The starting design was a 63-residue minibinder set against a bacterial DUF192 domain-containing protein.

Target sequence: MGRIFLALAFMFFAFVARADEAQPMRLPVDKEQLTFITSTGNKINFALEVADTDEARVRGLMWRTDFPKDRAMIFILGEMRRIVMWMQNTPLPLDMVFLDDKGRVVAIHENAVPFSENLISSEVPAAYAVELLAGTVKRTGIKVGDRAIHRVICGECRS

Starting design: PTEEIKAVKAEIAELKAELGLKADQPTAVALKGGDWTPEEQAKMKRIFRLELKLHNLEKAAAQ

This is the structural model for those sequences.
């Protein structure tokens, strides 16, 4: 009985929060696809949304329910540092792929839990985080050491 | 909304300073080694919550 009551209270609170700020952010789909090149030479392409402002990085995929299997969101952090993320207000389960400043995959976090406020860390320095629908890493075989290619991933792509 | 926005900004800056972050440093970029204490994790989570609150307050004020 107490567990049912807590679940109802949580659902009510989540509904109120969604009503106040439940406007998912939809960034323009970039003209260039994000491409991962695996160690076996396979190319895996995603249509890309680029989060390069403070607002975009705060919002991310919060309240988003429409994210195709061939879509990615890249977060540009600007420096090689440990990246910390969470799944607050995020209903879609996600895979997170962390890239160094050269676009090499340095860490992967699969199956991030919707709505979780547990912190997720790259554990190693990274300059980009890429969010995908959960299961994408397994389906595509993207692994640590693979290379991601896009115009925003380079030491001279500051503009 | 101006006083609330100021208070939220001040709390974020204070929490960032306690974690050794600069005021303008993105919170998603944590520099400390991978073994954060429960207290440090709680401060980081509070910053994330305050940043979302600040965004919503600023959006409402721009209306």
């Amino acid at each position: 009985m107490g567990r049912i009551f807590l679940a109802l209270a949580f659902m009510f609170f989540a509904f109120v929060a969604r009503a106040d700020e439940a406007q998912p952010m939809r960034l323009p789909v970039d003209k260039e696809q994000l491409t991962f090149i695996t160690s076996t030479g396979n190319k895996i392409n995603f249509a890309l949304e680029v989060a390069d402002t403070d607002e975009a990085r705060v919002r991310g995929l919060m309240w988003r329910t429409d994210f195709p299997k061939d879509r990615a969101m890249i977060f540009i952090l600007g420096e090689m540092r440990r990246i910390v993320m969470w799944m607050q207000n995020t209903p879609l389960p996600l895979d997170m792929v962390f890239l160094d400043d050269k676009g090499r995959v340095v860490a992967i976090h699969e199956n991030a839990v919707p709505f979780s406020e547990n912190l997720i860390s790259s554990e190693v320095p990274a300059a980009y985080a890429v969010e995908l629908l959960a299961g994408t890493v397994k389906r595509t075989g993207i692994k640590v050491g693979d290379r991601a290619i896009h115009r925003v991933i380079c030491g001279e792509c500051r503009s | 909304p101006t006083e609330e926005i100021k208070a939220v900004k001040a709390e974020i800056a204070e929490l960032k300073a306690e974690l050794g972050l600069k005021a303008d440093q993105p919170t998603a970029v944590a520099l400390k080694g991978g073994d954060w204490t429960p207290e440090e994790q709680a401060k980081m989570k509070r910053i994330f919550r305050l940043e979302l609150k600040l965004h919503n307050l600023e959006k409402a004020a721009a209306q």

All structures and binding changes described here were computed, and none was checked by experiment.

The binder met the target with a long loop and its second helix. In the loop, Ala28 and Ala30 made backbone hydrogen bonds with target Val84 and Arg82, while Val29 lay against target Arg81. Binder Trp36, Gln41, Met44, Lys45 and Phe48 gathered around a hydrophobic patch formed by target Val84, Trp86 and Leu119, and binder Arg49 made a salt bridge with target Glu117. Farther along the helix, Leu52 rested on target Val58 and Met62, and His55 on target Glu55 and Arg59.

The first design carried V29E and was predicted to bind worse than the start. Valine had leaned on target Arg81, where a glutamate might seem a natural partner, but the variant could not be placed reliably on the target. The position may need a compact nonpolar side chain more than a complementary charge.

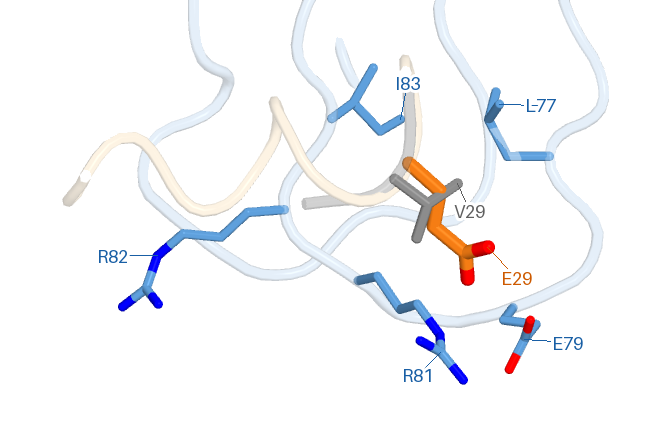
V29E laid onto the earlier pose near target Leu77, Glu79 and Arg81, with the old side chain gray, the new one orange and target residues blue. Here and below, any dashes link polar atoms that lie close in one sampled model; the text follows the consensus of the predictions, so the two can differ.

Pairing M44E with K45I was also expected to reduce affinity. Both original residues had touched target Leu119, and Lys45 had also lain along target Trp86 and hydrogen-bonded to the Glu117 backbone. No dependable pose emerged. A charge beside a leucine and the loss of that hydrogen bond were both plausible costs, but they could not be separated.

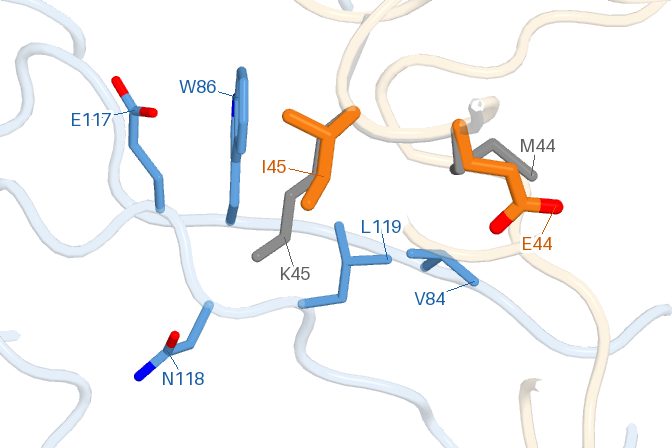
M44E and K45I laid onto the earlier pose, beside target Trp86, Glu117 and Leu119.

With A28G, the binder was predicted to bind better, and this became the working design. Glycine gave up alanine's contact with target Leu77 but kept the backbone hydrogen bond to Val84. Meanwhile binder Pro26 settled against Leu77, and binder Ala30 gained a backbone hydrogen bond to target Arg81. Removing the methyl group probably let the loop seat itself more comfortably.

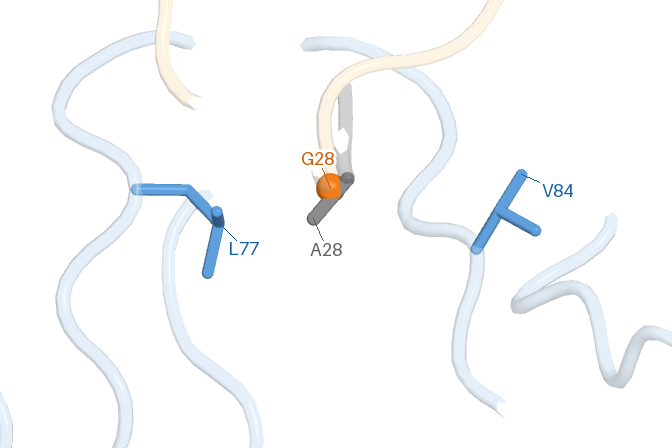
A28G beside target Leu77 and Val84.

F48V, made on that background, was expected to reduce affinity sharply. The phenylalanine ring had spanned target Val84, Trp86 and Leu119, and the model found no convincing arrangement without it. Valine is hydrophobic too, but was presumably too short to cover the patch.

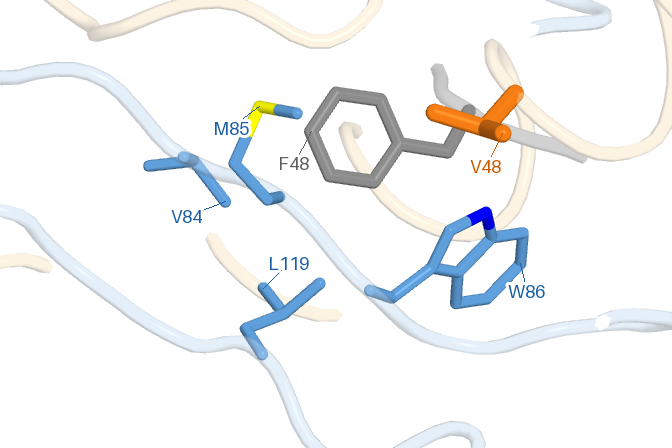
F48V among target Val84, Met85, Trp86 and Leu119.

By the model, V29R made the design less likely to bind. In the working design, Val29 sat among target Leu77, Glu79 and Arg81. Arginine might have paired with Glu79 or been repelled by Arg81, but its placement was uncertain. With both charges now disfavored here, lost nonpolar contact seemed the simpler explanation.

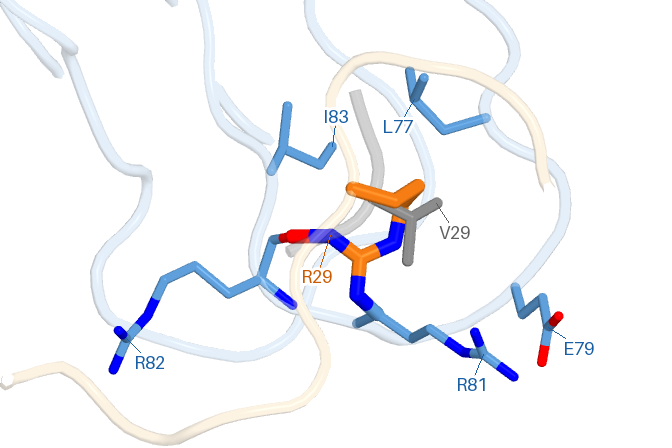
V29R near target Leu77, Glu79 and Arg81.

The combination of A30F and L52T was predicted to destabilize the complex greatly. Ala30 had fitted against target Arg82 and Val84 while hydrogen-bonding through its backbone, and Leu52 had covered target Val58 and Met62. The variant had no trustworthy pose. A bulky ring may have crowded the loop, or the small, polar threonine may have left the helix poorly supported.

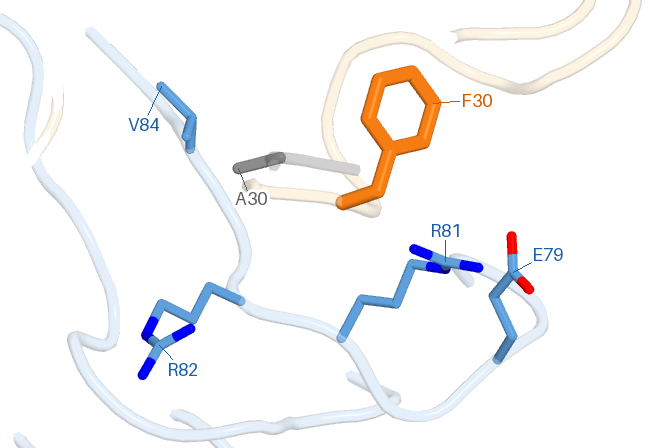
A30F near target Arg81, Arg82 and Val84.

The next design joined K32Y with G33D and was expected to enhance affinity greatly, so both mutations joined A28G in the working design. Lys32 had only grazed target Arg81, whereas Tyr32 paired its backbone with that of target Arg82. Gly33 had already hydrogen-bonded to Arg82; Asp33 bonded to that residue's backbone and also lay against Arg81, forming a salt bridge.

The rest of the loop rearranged. Binder Thr27 gained hydrogen bonds and contact with target Asp54, while binder Gln25, Gly28 and Val29 lost their respective links to target Glu79, Val84 and Arg81. Removing a positive charge and adding a negative one likely suited this arginine-bearing stretch, although neither mutation was tried alone.

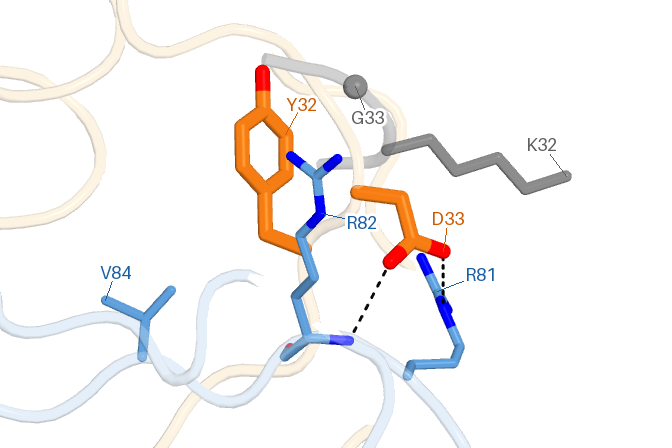
K32Y and G33D, with the old binder laid onto the new pose beside target Arg81, Arg82 and Val84.

F48Y was predicted to bind far worse than this new working design. Tyrosine kept the contacts with target Val84, Trp86 and Leu119 and added a hydrogen bond to the Val84 backbone, but lost phenylalanine's contact with Met85. Burying a hydroxyl may have cost more than the bond repaid, though the contacts alone did not explain so large an effect.

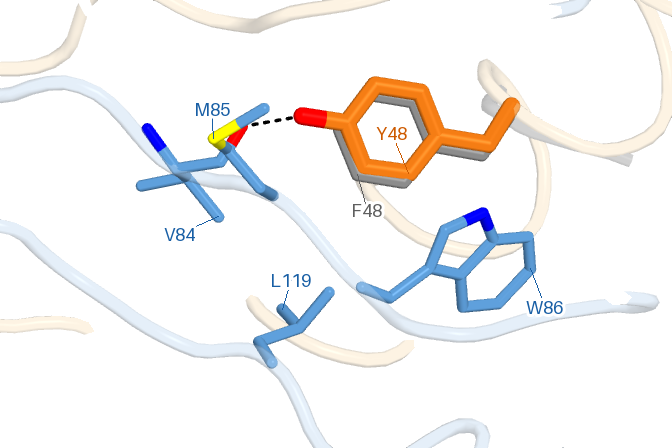
F48Y with target Val84, Met85, Trp86 and Leu119.

The mutation M44I was predicted to stabilize the complex and was carried forward. Methionine and isoleucine both rested on target Leu119, so the contacts offered no clear reason. One possibility is that the branched, less flexible isoleucine gave up less freedom on binding while supplying a similar hydrophobic surface.

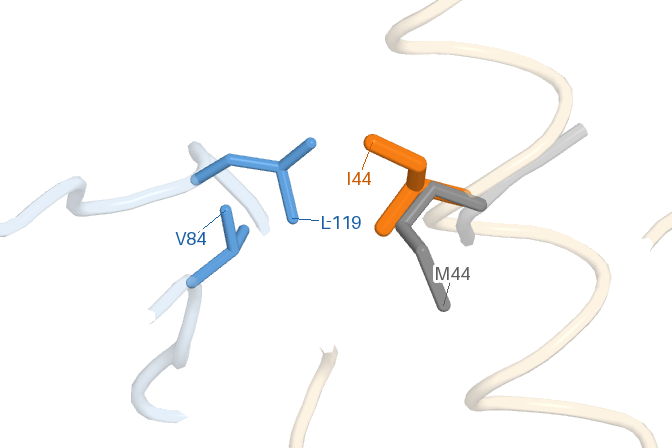
M44I beside target Val84 and Leu119.

L31M left the binder less likely to bind, by the model. Leu31 had nestled among target Leu77, Glu79, Arg81 and Ile83. Methionine kept most of these neighbors and made a backbone hydrogen bond to Arg81, but no longer reached Ile83. New hydrogen bonds elsewhere did not compensate, suggesting that leucine's branched shape mattered in this pocket.

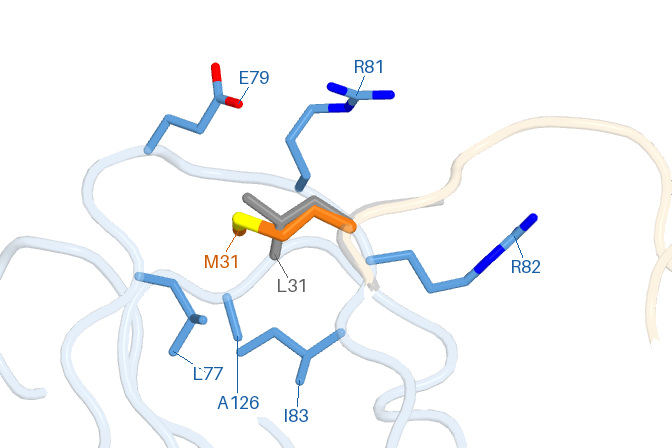
L31M among target Leu77, Glu79, Arg81 and Ile83.

Together, I44V and F48M were expected to reduce affinity substantially. Valine still met target Leu119, as isoleucine had. Met48 retained target Met85 and Trp86 but let go of Val84 and Leu119, and binder Trp36 lost touch with target Ser121. Thinner coverage of the patch pointed toward the missing ring, but a contribution from I44V could not be excluded.

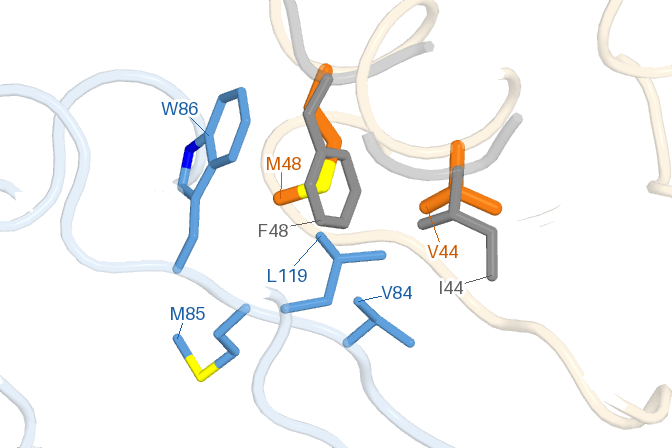
I44V and F48M near target Val84, Met85, Trp86 and Leu119.

A design bearing L31S and K59R was predicted to bind much worse. Of leucine's target neighbors, serine kept only Arg81, and binder Lys22 lost its salt bridge to target Glu79. The binder's new arginine gained a salt bridge with target Glu55 and a hydrogen bond to the Asp20 backbone, though like the lysine it stayed close to the target's own Arg59. Vacating the leucine pocket probably outweighed those polar gains.

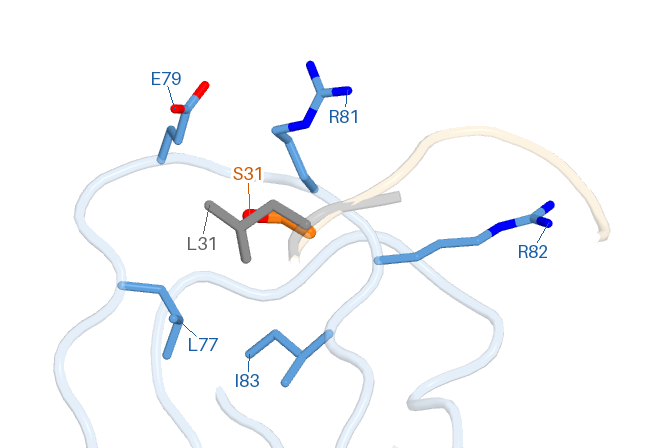
L31S beside target Leu77, Glu79, Arg81 and Ile83.

L31E with K45Y was predicted to destabilize the complex severely. Leu31 had occupied its pocket and Lys45 had stretched across target Trp86 and Leu119, but their replacements could not be located with any certainty. A carboxylate near target Leu77 and Glu79 would plausibly be unwelcome, and tyrosine may have fitted poorly where the slender lysine had lain.

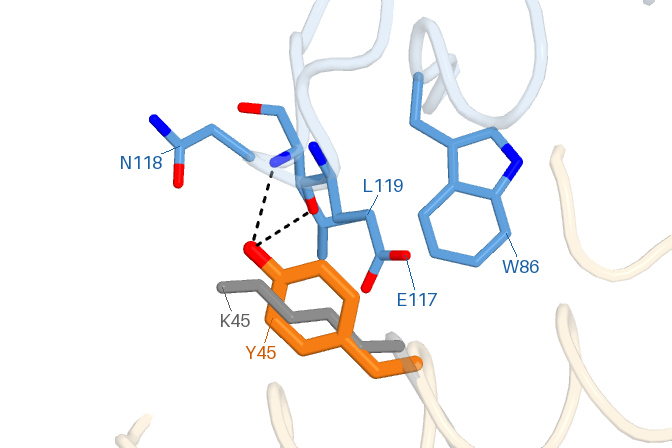
K45Y near target Trp86, Glu117 and Leu119.

By the model, P26Y made binding far less likely. Proline had sat against target Arg57 and Leu77, whereas tyrosine only brushed Leu77 and the binder shifted. Some loop contacts formed around target Arg81 and Arg82, but binder Lys22 lost its salt bridge to target Glu79, and binder Thr27 its backbone hydrogen bond to target Asp54. Proline's compact, rigid ring may have held this part of the loop in place.

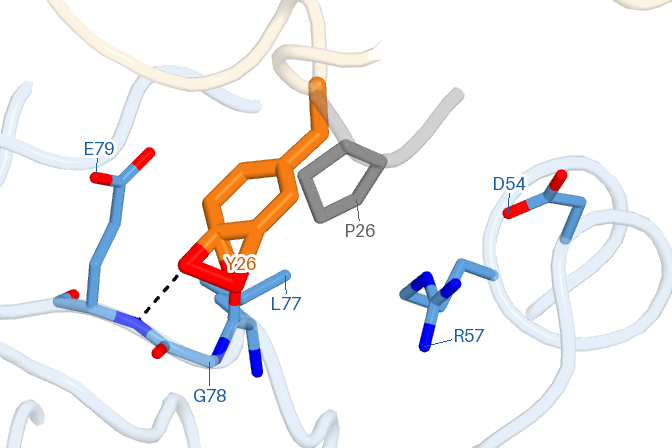
P26Y with target Asp54, Arg57, Leu77 and Glu79.

Combining G28V with K45M was expected to cause a large drop in affinity. Gly28 had made only glancing contact with target Arg57 and Val58, and the variant gave no reliable structure. Valine could have restricted the loop, consistent with the earlier preference for glycine over alanine. Methionine, however, also removed the charge of Lys45 beside target Trp86, so the cause remained open.

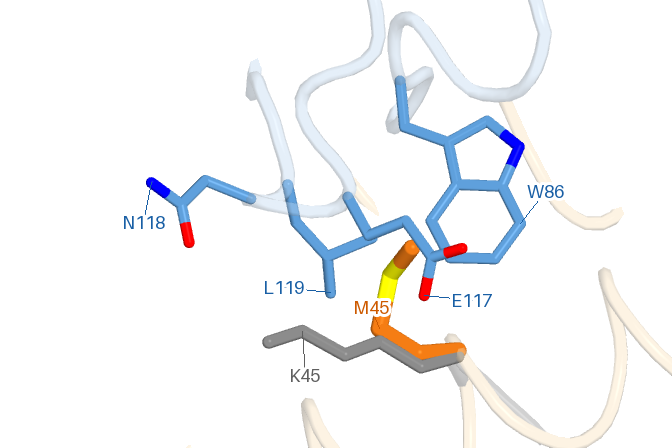
K45M laid onto the earlier pose beside target Trp86, Glu117 and Leu119.

The design with K45L and F48I was likewise predicted to bind far worse. The original side chains had shared target Trp86 and Leu119, with Phe48 also reaching Val84 and Met85. The new contacts could not be established, but the result agreed with the other replacements of Phe48 in suggesting that hydrophobicity alone was insufficient. The share due to K45L was unknown.

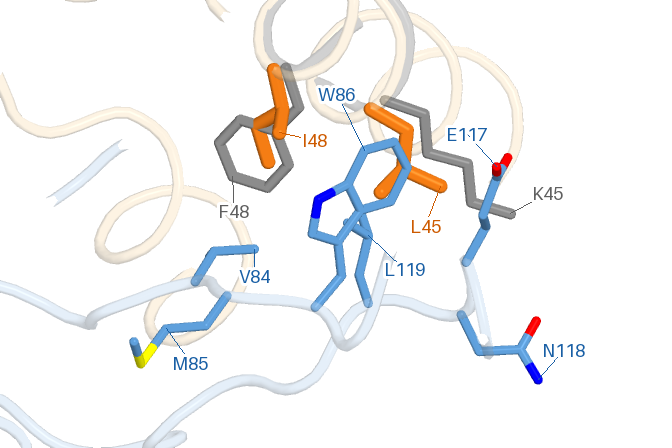
K45L and F48I laid onto the earlier pose near target Val84, Met85, Trp86 and Leu119.

V29L and E51K together were predicted to destabilize the complex markedly. Val29 had by now been lying against target Leu77 and Met85, while leucine merely skimmed Arg82 and Val84. Binder Pro26 and Lys22 also lost their holds on target Leu77 and Glu79, respectively. Position 51 hardly met target Val58 with either side chain, so a displaced loop seemed the likelier cause, although the charge reversal could have contributed.

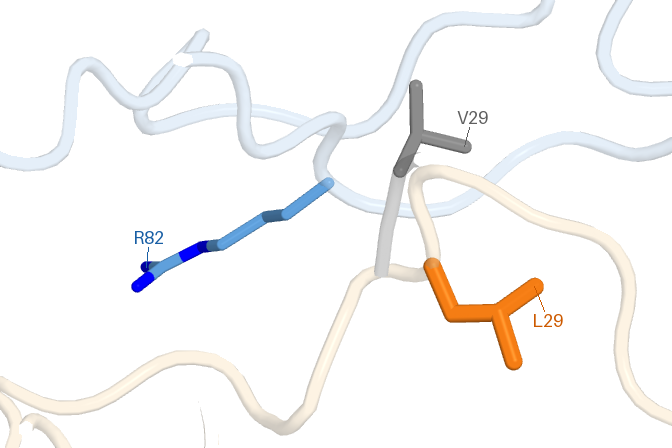
V29L near target Arg82, with the old binder laid onto the new pose.

With L31R and D33Y, the design was much less likely to bind, by the model. Arginine left the leucine pocket and made only faint contact with target Arg81 and Arg82, while tyrosine lost aspartate's salt bridge and hydrogen bond to those residues. Binder Gly28 and Ala30 returned to the backbone pairing seen in the starting design. The two mutations apparently removed the anchors of the newer loop arrangement, while adding positive charge near the target's arginines.

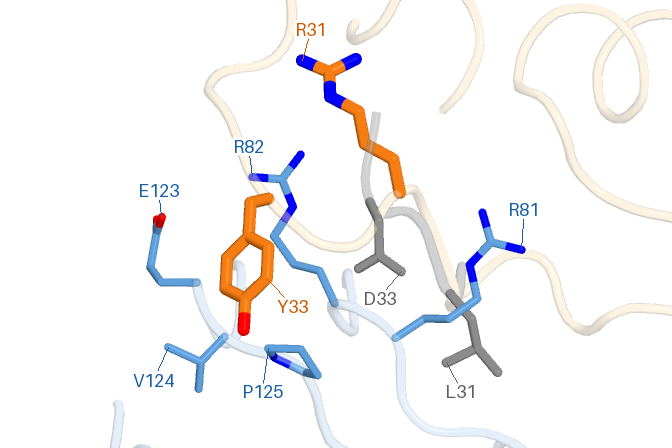
L31R and D33Y near target Arg81 and Arg82, with the old binder laid onto the new pose.

The best design overall carried A28G, K32Y, G33D and M44I. It was predicted to bind far better than the start, and its interface was modelled with confidence.

Final design: PTEEIKAVKAEIAELKAELGLKADQPTGVALYDGDWTPEEQAKIKRIFRLELKLHNLEKAAAQ

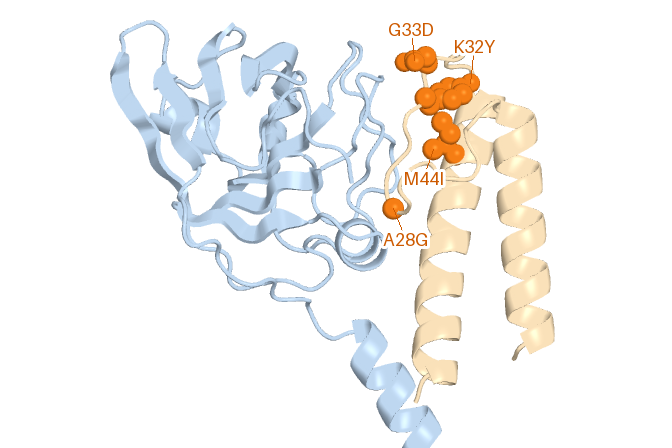
The whole final complex, with the target pale blue, the binder pale orange and the side chains that differ from the start as orange spheres.

For this target, the predictions favored a binder that covered the hydrophobic patch with a helix and ran a loop alongside the neighboring backbone. On the helix, they favored phenylalanine at position 48, spanning target Val84, Met85, Trp86 and Leu119, and isoleucine over methionine at 44. Binder Trp36, Lys45 and Arg49 surrounded that patch, with Arg49 paired to target Glu117, and binder Leu52 and His55 extended the interface. None of these supporting residues was changed alone, so their individual needs remained uncertain, although every design that replaced Lys45 was predicted to bind worse.

In the loop, the preferred arrangement paired the backbones of Ala30 and Tyr32 with target Val84 and Arg82, and set binder Thr27 against target Asp54. The predictions favored proline at 26, glycine at 28, a compact valine at 29, and a leucine at 31 reaching target Leu77 and Ile83. They also favored Tyr32 together with Asp33, whose negative charge faced target Arg81. They disfavored charges at 29, methionine at 31, a bulky ring at 26, and either a smaller side chain or an added hydroxyl at 48. Designs with a polar or charged residue at 31 also fared poorly, though each carried a second mutation. Where a variant gave up close nonpolar contact at 31 or 48, extra hydrogen bonds or salt bridges did not restore its predicted affinity.